Interviewer: A single tryptophan sits in this site, on a loop beside a largely helical surface. The protein is a hydrogenase expression/formation protein from Mesorhizobium, and the binder is a 67-residue miniprotein.

The target sequence is: MPSYLVRVLREQMRLPIVDEASIDTFLAPAADKAEHAILFFTGDPALRPEADDVAVVLPELLRAFPGRVRGAIVLRAAEDKLKPRFNVVVMPSLVVTRGAQPLGVIGKIRDWSEYMEKIGNWLSADAPVMAASGGSKVEITHAGNQIAR

The starting binder is: MSEEEELRRLFRRRLRRVLFYLLKLLAARRSGASEEEVRRARERYRKEVERLDEVYEQWEERRRRRR

Predicted starting complex, target first:
Amino acid sequence: MPSYLVRVLREQMRLPIVDEASIDTFLAPAADKAEHAILFFTGDPALRPEADDVAVVLPELLRAFPGRVRGAIVLRAAEDKLKPRFNVVVMPSLVVTRGAQPLGVIGKIRDWSEYMEKIGNWLSADAPVMAASGGSKVEITHAGNQIAR
Amino acid sequence: MSEEEELRRLFRRRLRRVLFYLLKLLAARRSGASEEEVRRARERYRKEVERLDEVYEQWEERRRRRR
């Protein structure tokens, strides 16, 4: 049973739910949509009580970057299949993307300054893209500069 | 502004209050505050979450009766 805070996000804040079938349509670039997105992987609220804490933070993160990011909740049944694509290891997590490409992951609940610093950096035009599941982000470099996180 | 849009603004304002107390709780944990101080911050945060839930349930009750 999802927590009431996740229900509030879906029902009152109108955050879309995405799964394997709909996520690429959600992430697809469009002239009238923000290029970046934040995907919320909740986990099981009974096993991951921090999911409610992240649900409290997410609406204000979206307001902190007005017009620059879209938010969505990942359907719980789809999480296991989508985790490798977005390098999600722990729950809950927020994934920041540019189009369909993941830029970074913030696992568990963090201080506000950490969210603002990391997300602000990832929204920069030159933020490097994360490797897909199983790849080492450190080992997947081109012979150029890489910003370690 | 529509009734639905006003409700979303209300919930957003209530969530910001909840967020304020969550951030105070997290700051207390980070700073190594006393066990009692952390406990009080947690209880305040949980109380604000409970108040938001009560508002949400009252809204759901009214919506079902009007529909």

How do they meet?

Designer: All structures and binding effects here are computed, with no experimental test. The binder's first helix runs from the target's Gln12, across Val56 and Val57, to the loop carrying that tryptophan, Trp112. Its second helix mainly faces the target's N-terminal helix, around Tyr4. Each mutant is compared with the baseline, the best design up to that point.

Interviewer: What happens with Asp53Gly and Glu57Asp in the binder's second helix?

Designer: The pair ranks better and becomes the baseline. Binder Asp53 rests against the target's Tyr4, which glycine only grazes, while position 57 has no steady contact in either form. Elsewhere, binder Phe11 gains contact with the target's Val8. Removing a side chain may let the helices settle differently, but neither replacement is tested alone.

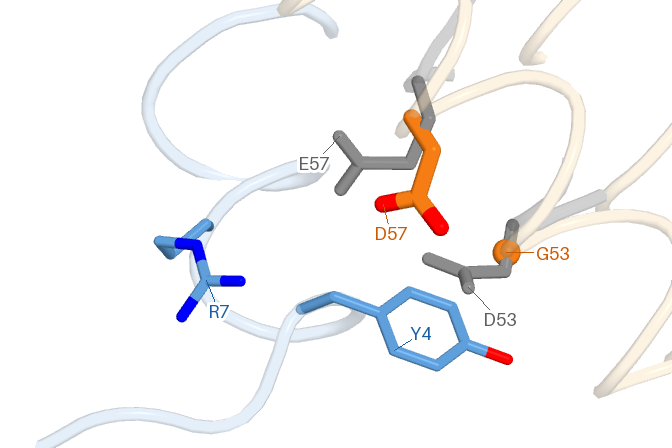
Asp53Gly and Glu57Asp near target Tyr4 and Arg7, with old side chains in gray, new ones in orange and target residues in blue. Each close-up shows one of several predicted models, with close polar atoms joined by dashes; the text counts only contacts that most of the models share.

Interviewer: And Tyr56Glu, on the same helix?

Designer: It ranks worse, so the baseline stands. The tyrosine lies against the target's Tyr4, Arg7 and Val8 and hydrogen-bonds to Arg7 and Glu11. Glutamate keeps Val8, forms a salt bridge with Arg7 and hydrogen-bonds to the target's Gln12, but leaves Tyr4. Binder Val49 also loses its backbone hydrogen bond to Tyr4, so the new polar contacts may not repay the loss there.

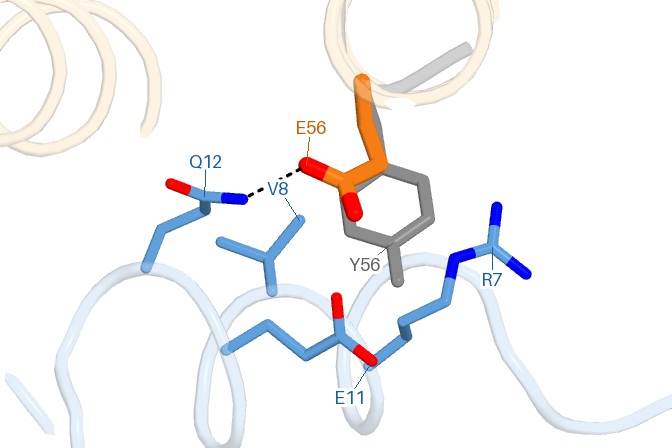
Tyr56Glu with target Arg7, Val8, Glu11 and Gln12, the old binder overlaid on the new pose.

Interviewer: What about Arg8His with Leu26Val, in the first helix?

Designer: The predicted effect is strongly negative. Binder Arg8 leans on the target's Gln12, which histidine hardly reaches. Valine keeps the leucine's contact with target Ile109 and adds Asp111, yet binder Leu7, Leu15 and Arg16 all lose packing. That suggests a disturbance along the helix, which either replacement could cause.

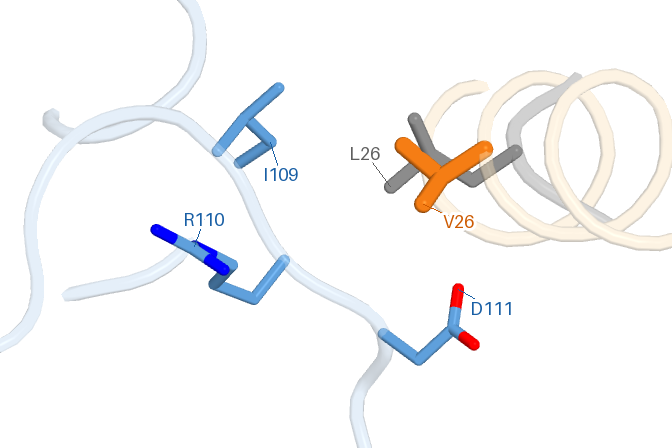
Leu26Val beside target Ile109, Arg110 and Asp111.

Interviewer: How does Leu22Glu fare?

Designer: It ranks far worse. Binder Leu22 sits against the target's Asp53 and Val56, and with glutamate the binder cannot be placed reliably. A likely reason is that a negative charge suits neither the greasy valine nor the acidic aspartate.

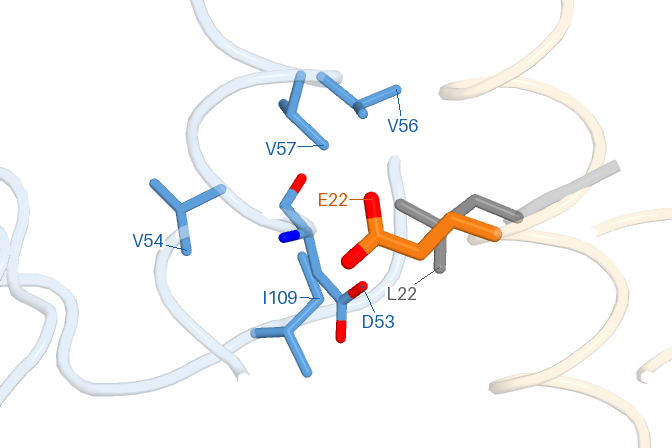
Leu22Glu overlaid on the earlier design's pose, near target Asp53, Val56, Val57 and Ile109.

Interviewer: What comes of Arg12Tyr and Arg30Asn?

Designer: This mutant is expected to be a much weaker binder. Binder Arg12 contacts the target's Met13 and Arg63, despite the latter's like charge, whereas tyrosine just brushes Gln12. At position 30, a salt bridge to the target's Asp111 becomes a neutral hydrogen bond. Binder Glu4 also loses its salt bridge to target Arg14. Both replacements give something up, and their costs cannot be separated.

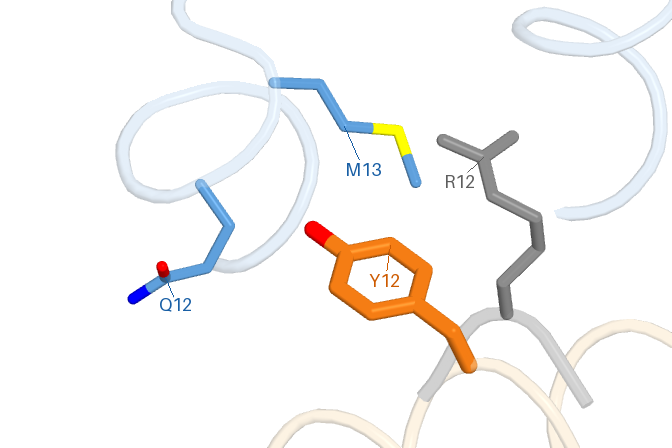
Arg12Tyr with target Gln12 and Met13, the old binder overlaid on the new pose.

Interviewer: And Arg12Val together with Leu23Phe?

Designer: That is far inferior by the score. In the baseline, Arg12 reaches the target's Met13 and Arg63, and Leu23 meets its Trp112. The mutant has no dependable bound arrangement, so its contacts are unknown. Valine is short and less comfortable in a helix, and phenylalanine needs more room than leucine. Either might matter.

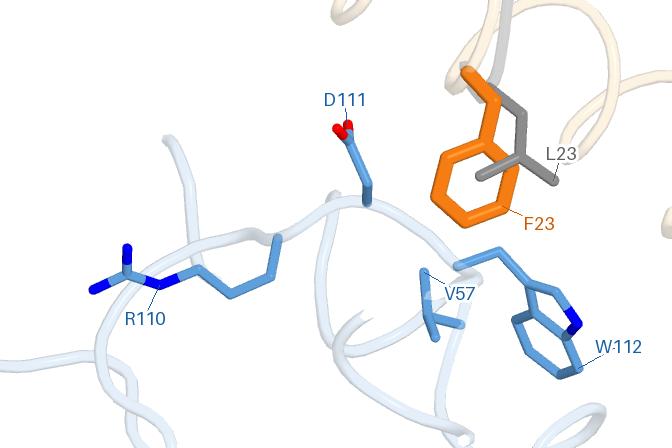
Leu23Phe near target Val57, Arg110, Asp111 and Trp112.

Interviewer: What does Phe11Leu do?

Designer: It ranks far below the baseline. The binder's ring spans the target's Val8 and Gln12, while leucine keeps only Gln12. Nearby, binder Glu4, Leu7 and Leu15 lose contacts too. Leucine is still hydrophobic, so the size and flat shape of the ring probably count.

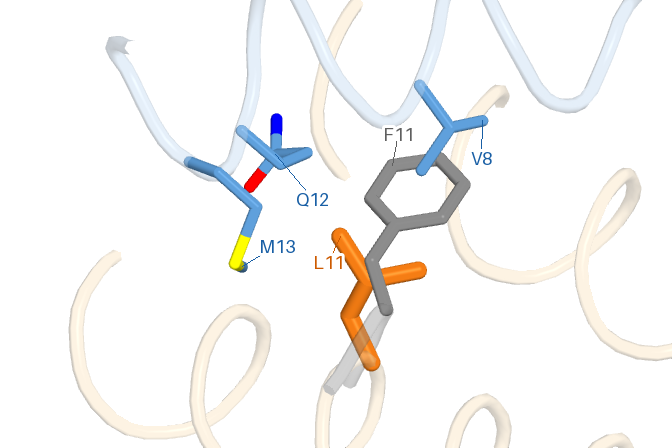
Phe11Leu beside target Val8, Gln12 and Met13.

Interviewer: Suppose Arg8Lys is paired with Leu23Phe.

Designer: Much weaker binding is predicted. Lysine keeps the charge but loses the arginine's hold on target Gln12. Phenylalanine retains the target's Trp112 and adds Asp111, while binder Glu4, Leu7 and Leu15 again lose contacts. Both mutants containing Phe23 do poorly, but each also removes an arginine, so the ring cannot take the blame alone.

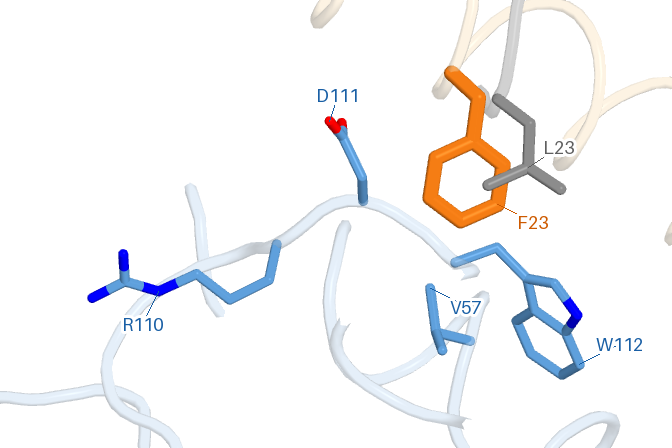
Leu23Phe with the target's Val57 and loop residues Arg110, Asp111 and Trp112.

Interviewer: How about Leu26Met and Arg30Trp?

Designer: Together they rank far worse. The original residues supply nonpolar contact with the target's Ile109 and the salt bridge to Asp111, and the mutant yields no trustworthy placement. Tryptophan cannot form that bridge, and its bulk beside a longer methionine may fit the loop badly.

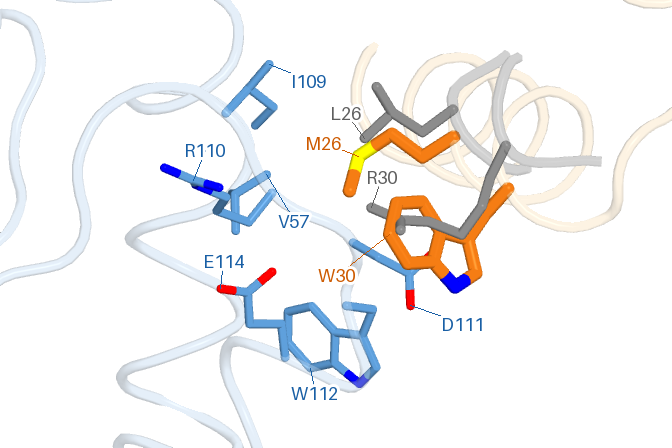
Leu26Met and Arg30Trp near target Ile109, Arg110, Asp111 and Trp112.

Interviewer: What is the result for Phe11Met with Tyr56Asp?

Designer: The predicted effect is large and negative. Methionine still touches the target's Val8 and Gln12. Aspartate keeps target Tyr4 and forms a salt bridge with Arg7, but gives up Val8 and Glu11. Binder Glu60 also pairs with that arginine. The added charge pairs apparently do not make up for removing both aromatic rings.

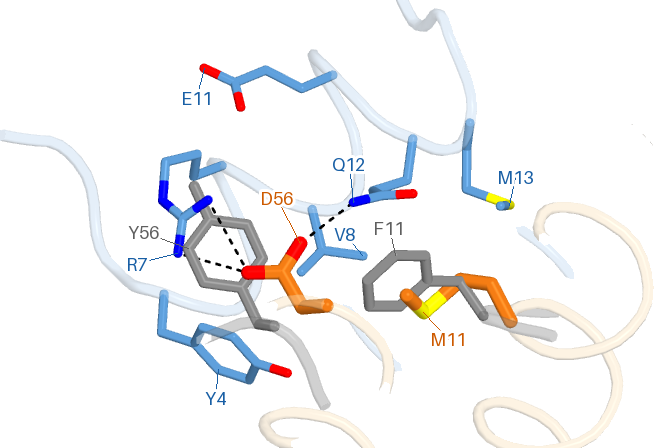
Tyr56Asp and Phe11Met with target Tyr4, Arg7, Val8, Glu11 and Gln12.

Interviewer: And Val49Leu, in the second helix?

Designer: It is superior by the score, and Leu49 joins Gly53 and Asp57 in the baseline. The backbone hydrogen bond to the target's Tyr4 remains, while the side chain's contact moves from Tyr4 to the target's Leu5. Leucine reaches farther than valine and generally favors helices more, and either property could help.

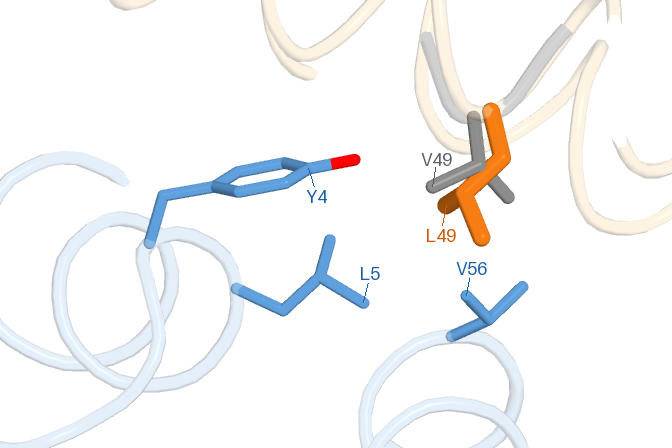
Val49Leu beside target Tyr4, Leu5 and Val56.

Interviewer: Where does Phe11His land?

Designer: Far behind the new baseline in the ranking. Histidine keeps the target's Val8 and Gln12 and even hydrogen-bonds to Gln12. However, binder Arg8 loses its hydrogen bond to that residue's backbone, and binder Leu23 leaves target Trp112. The local contacts explain little, though a polar ring may be costlier to withdraw from water.

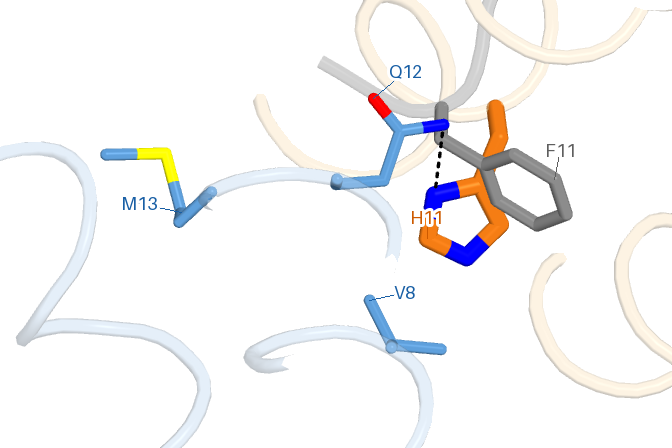
Phe11His beside target Val8, Gln12 and Met13.

Interviewer: What about Leu19Phe with Arg30Lys?

Designer: The ranking is essentially unchanged, and neither is carried forward. Phenylalanine covers the target's Val56, Val57 and Glu60, as leucine does, and also reaches Trp112. Lysine preserves the salt bridge to target Asp111 without the arginine's packing. Both may be tolerated, or a gain may cancel a loss.

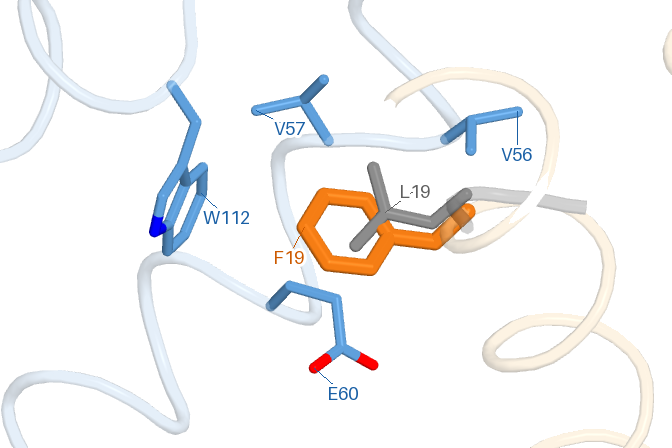
Leu19Phe among target Val56, Val57, Glu60 and Trp112.

Interviewer: And when Arg30Lys comes with the binder's Glu60Gln?

Designer: That mutant ranks worse. Lysine keeps the bridge to the target's Asp111 and adds a hydrogen bond to Ser113. Binder Glu60 only skims target Arg7, and glutamine has no steady partner. Farther off, binder Arg8 and Phe11 lose contacts with target Gln12. Those losses, or reduced attraction to Arg7, could account for it.

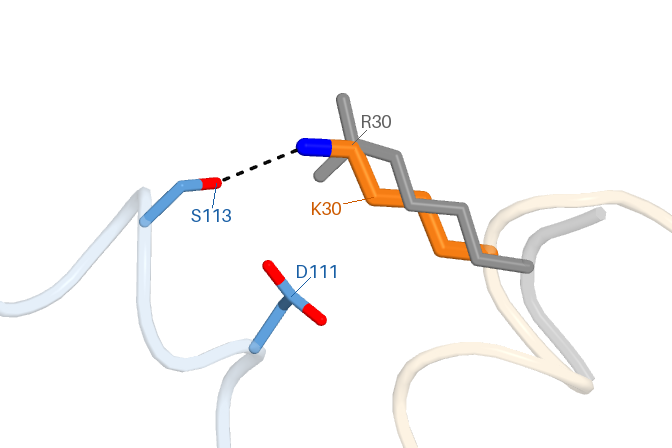
Arg30Lys beside target Asp111 and Ser113.

Interviewer: How do Arg12Tyr and Tyr45Arg compare with the baseline?

Designer: They are far inferior by the score. Tyrosine at 12 again abandons the target's Met13 and Arg63 for a faint touch on Gln12. At binder position 45, arginine trades the tyrosine's packing and hydrogen bond with target Asp53 for a salt bridge. Every mutant lacking Arg12 does badly, which suggests it matters, though it never changes alone.

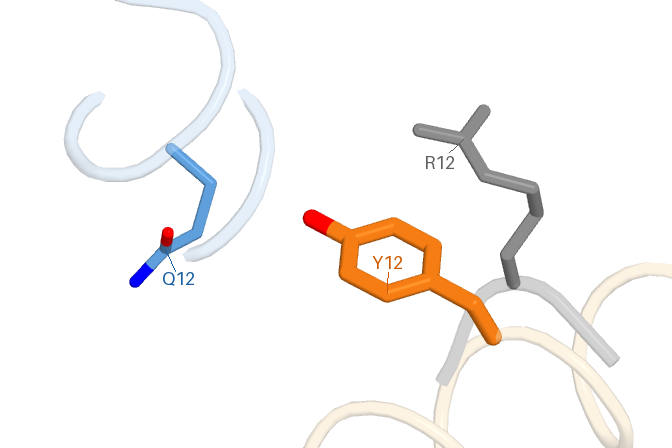
Arg12Tyr near target Gln12, the old binder overlaid on the new pose.

Interviewer: What follows from Tyr45Trp and Tyr56Phe?

Designer: A much weaker binder is expected. The baseline's tyrosines hydrogen-bond to the target's Asp53 and Arg7, respectively. Both replacements stay aromatic but remove the hydroxyl, and tryptophan adds bulk. These are only possible causes, because the modelled complex is too uncertain to show new contacts.

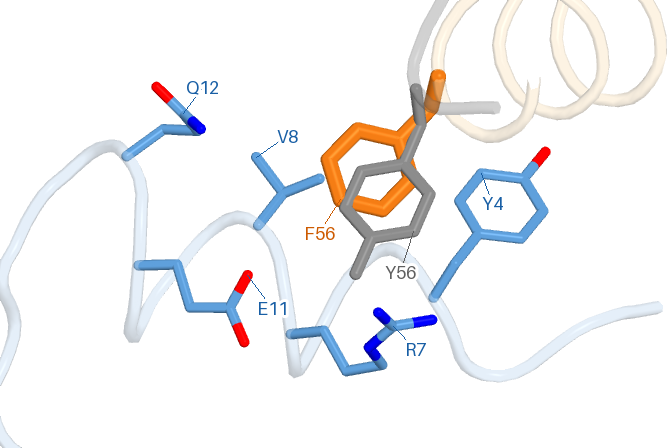
Tyr56Phe near target Tyr4, Arg7, Val8, Glu11 and Gln12.

Interviewer: And Leu15Phe with Arg30Asp?

Designer: The predicted effect is negative. Phenylalanine keeps the target's Pro59 but exchanges Met13 for Val56. Aspartate puts a negative charge beside the target's Asp111, where arginine offers a salt bridge. Repulsion is a plausible cause, although the ring may contribute.

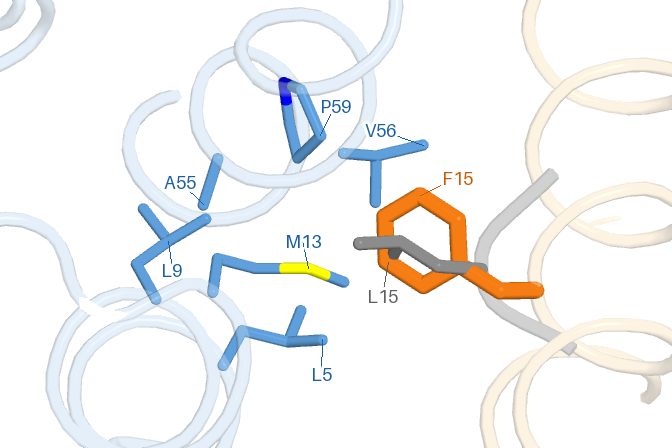
Leu15Phe among target Leu5, Leu9, Met13, Val56 and Pro59.

Interviewer: What happens with Leu19Lys and Leu23Met?

Designer: The pair ranks far worse. Lysine touches the target's Val56, Glu60 and Trp112, but loses Val57 and makes no salt bridge with that glutamate. Methionine keeps target Trp112 and adds Asp111. An unpaired charge on this largely nonpolar patch is probably costly, though its effect is not isolated.

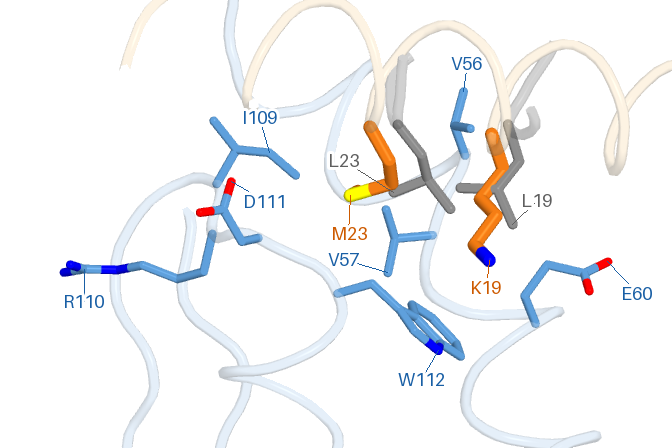
Leu19Lys and Leu23Met with target Val56, Val57, Glu60, Asp111 and Trp112.

Interviewer: How about Tyr56Glu with Asp57Glu?

Designer: This mutant ranks better, and both replacements are kept. Binder Glu56 holds the tyrosine's contacts with the target's Tyr4, Arg7 and Val8, and turns the hydrogen bond with Arg7 into a salt bridge. Glu57, the starting residue restored, lightly brushes Tyr4 and Arg7, where aspartate has no steady contact. Binder Glu60 now lies against Arg7, although binder Leu52 leaves Tyr4. Tyr56Glu ranks worse alongside Val49 and Asp57, so its value seems to depend on Leu49, Glu57 or both.

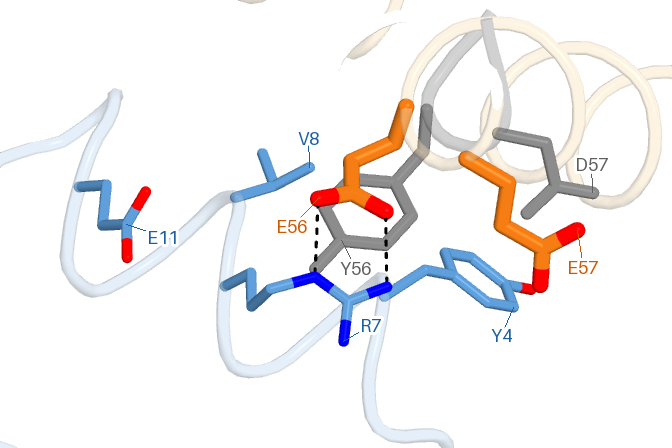
Tyr56Glu and Asp57Glu with target Tyr4, Arg7, Val8 and Glu11.

Interviewer: Which design is best overall?

Designer: That one, which differs from the start by Val49Leu, Asp53Gly and Tyr56Glu. It ranks far better than the starting binder, and its interface is predicted with confidence.

Its sequence is: MSEEEELRRLFRRRLRRVLFYLLKLLAARRSGASEEEVRRARERYRKELERLGEVEEQWEERRRRRR

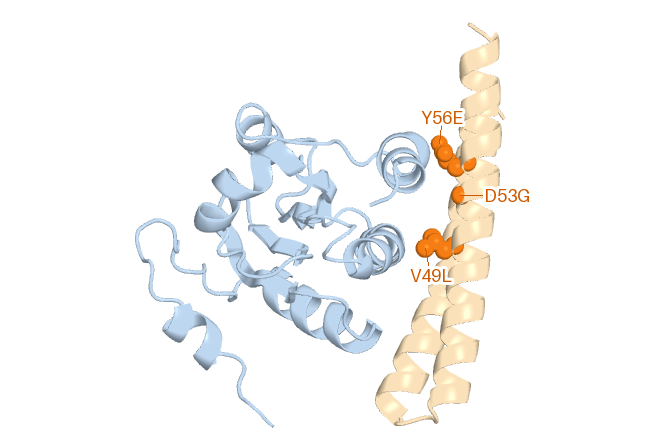
The final complex, with the target in pale blue, the binder in pale orange and side chains that differ from the start as orange spheres.

Interviewer: So what does this target want from a binder?

Designer: The predictions favor a nonpolar stripe along the binder's first helix. Phe11 covers the target's Val8 and Gln12. Binder Leu15, Val18, Leu19 and Leu22 gather around target Val56, and binder Leu23 and Leu26 meet the loop's Trp112 and Ile109. Positive residues flank the stripe: arginines at 8 and 12, and arginine or perhaps lysine at 30, facing target Asp111. The evidence for these flanks comes only from paired replacements.

On the second helix, they favor Tyr45 against target Asp53, a leucine at 49 and, less certainly, glycine at 53. With Leu49 and Glu57 present, the binder's glutamates at 56 and 60 pair with target Arg7, and its Arg63 pairs with target Glu11.

The clearest things to avoid are a smaller or more polar side chain at binder position 11 and an acid at 22. Paired replacements also argue against lysine at 19 and an acid at 30. A new salt bridge looks worthwhile mainly when the packing around it survives.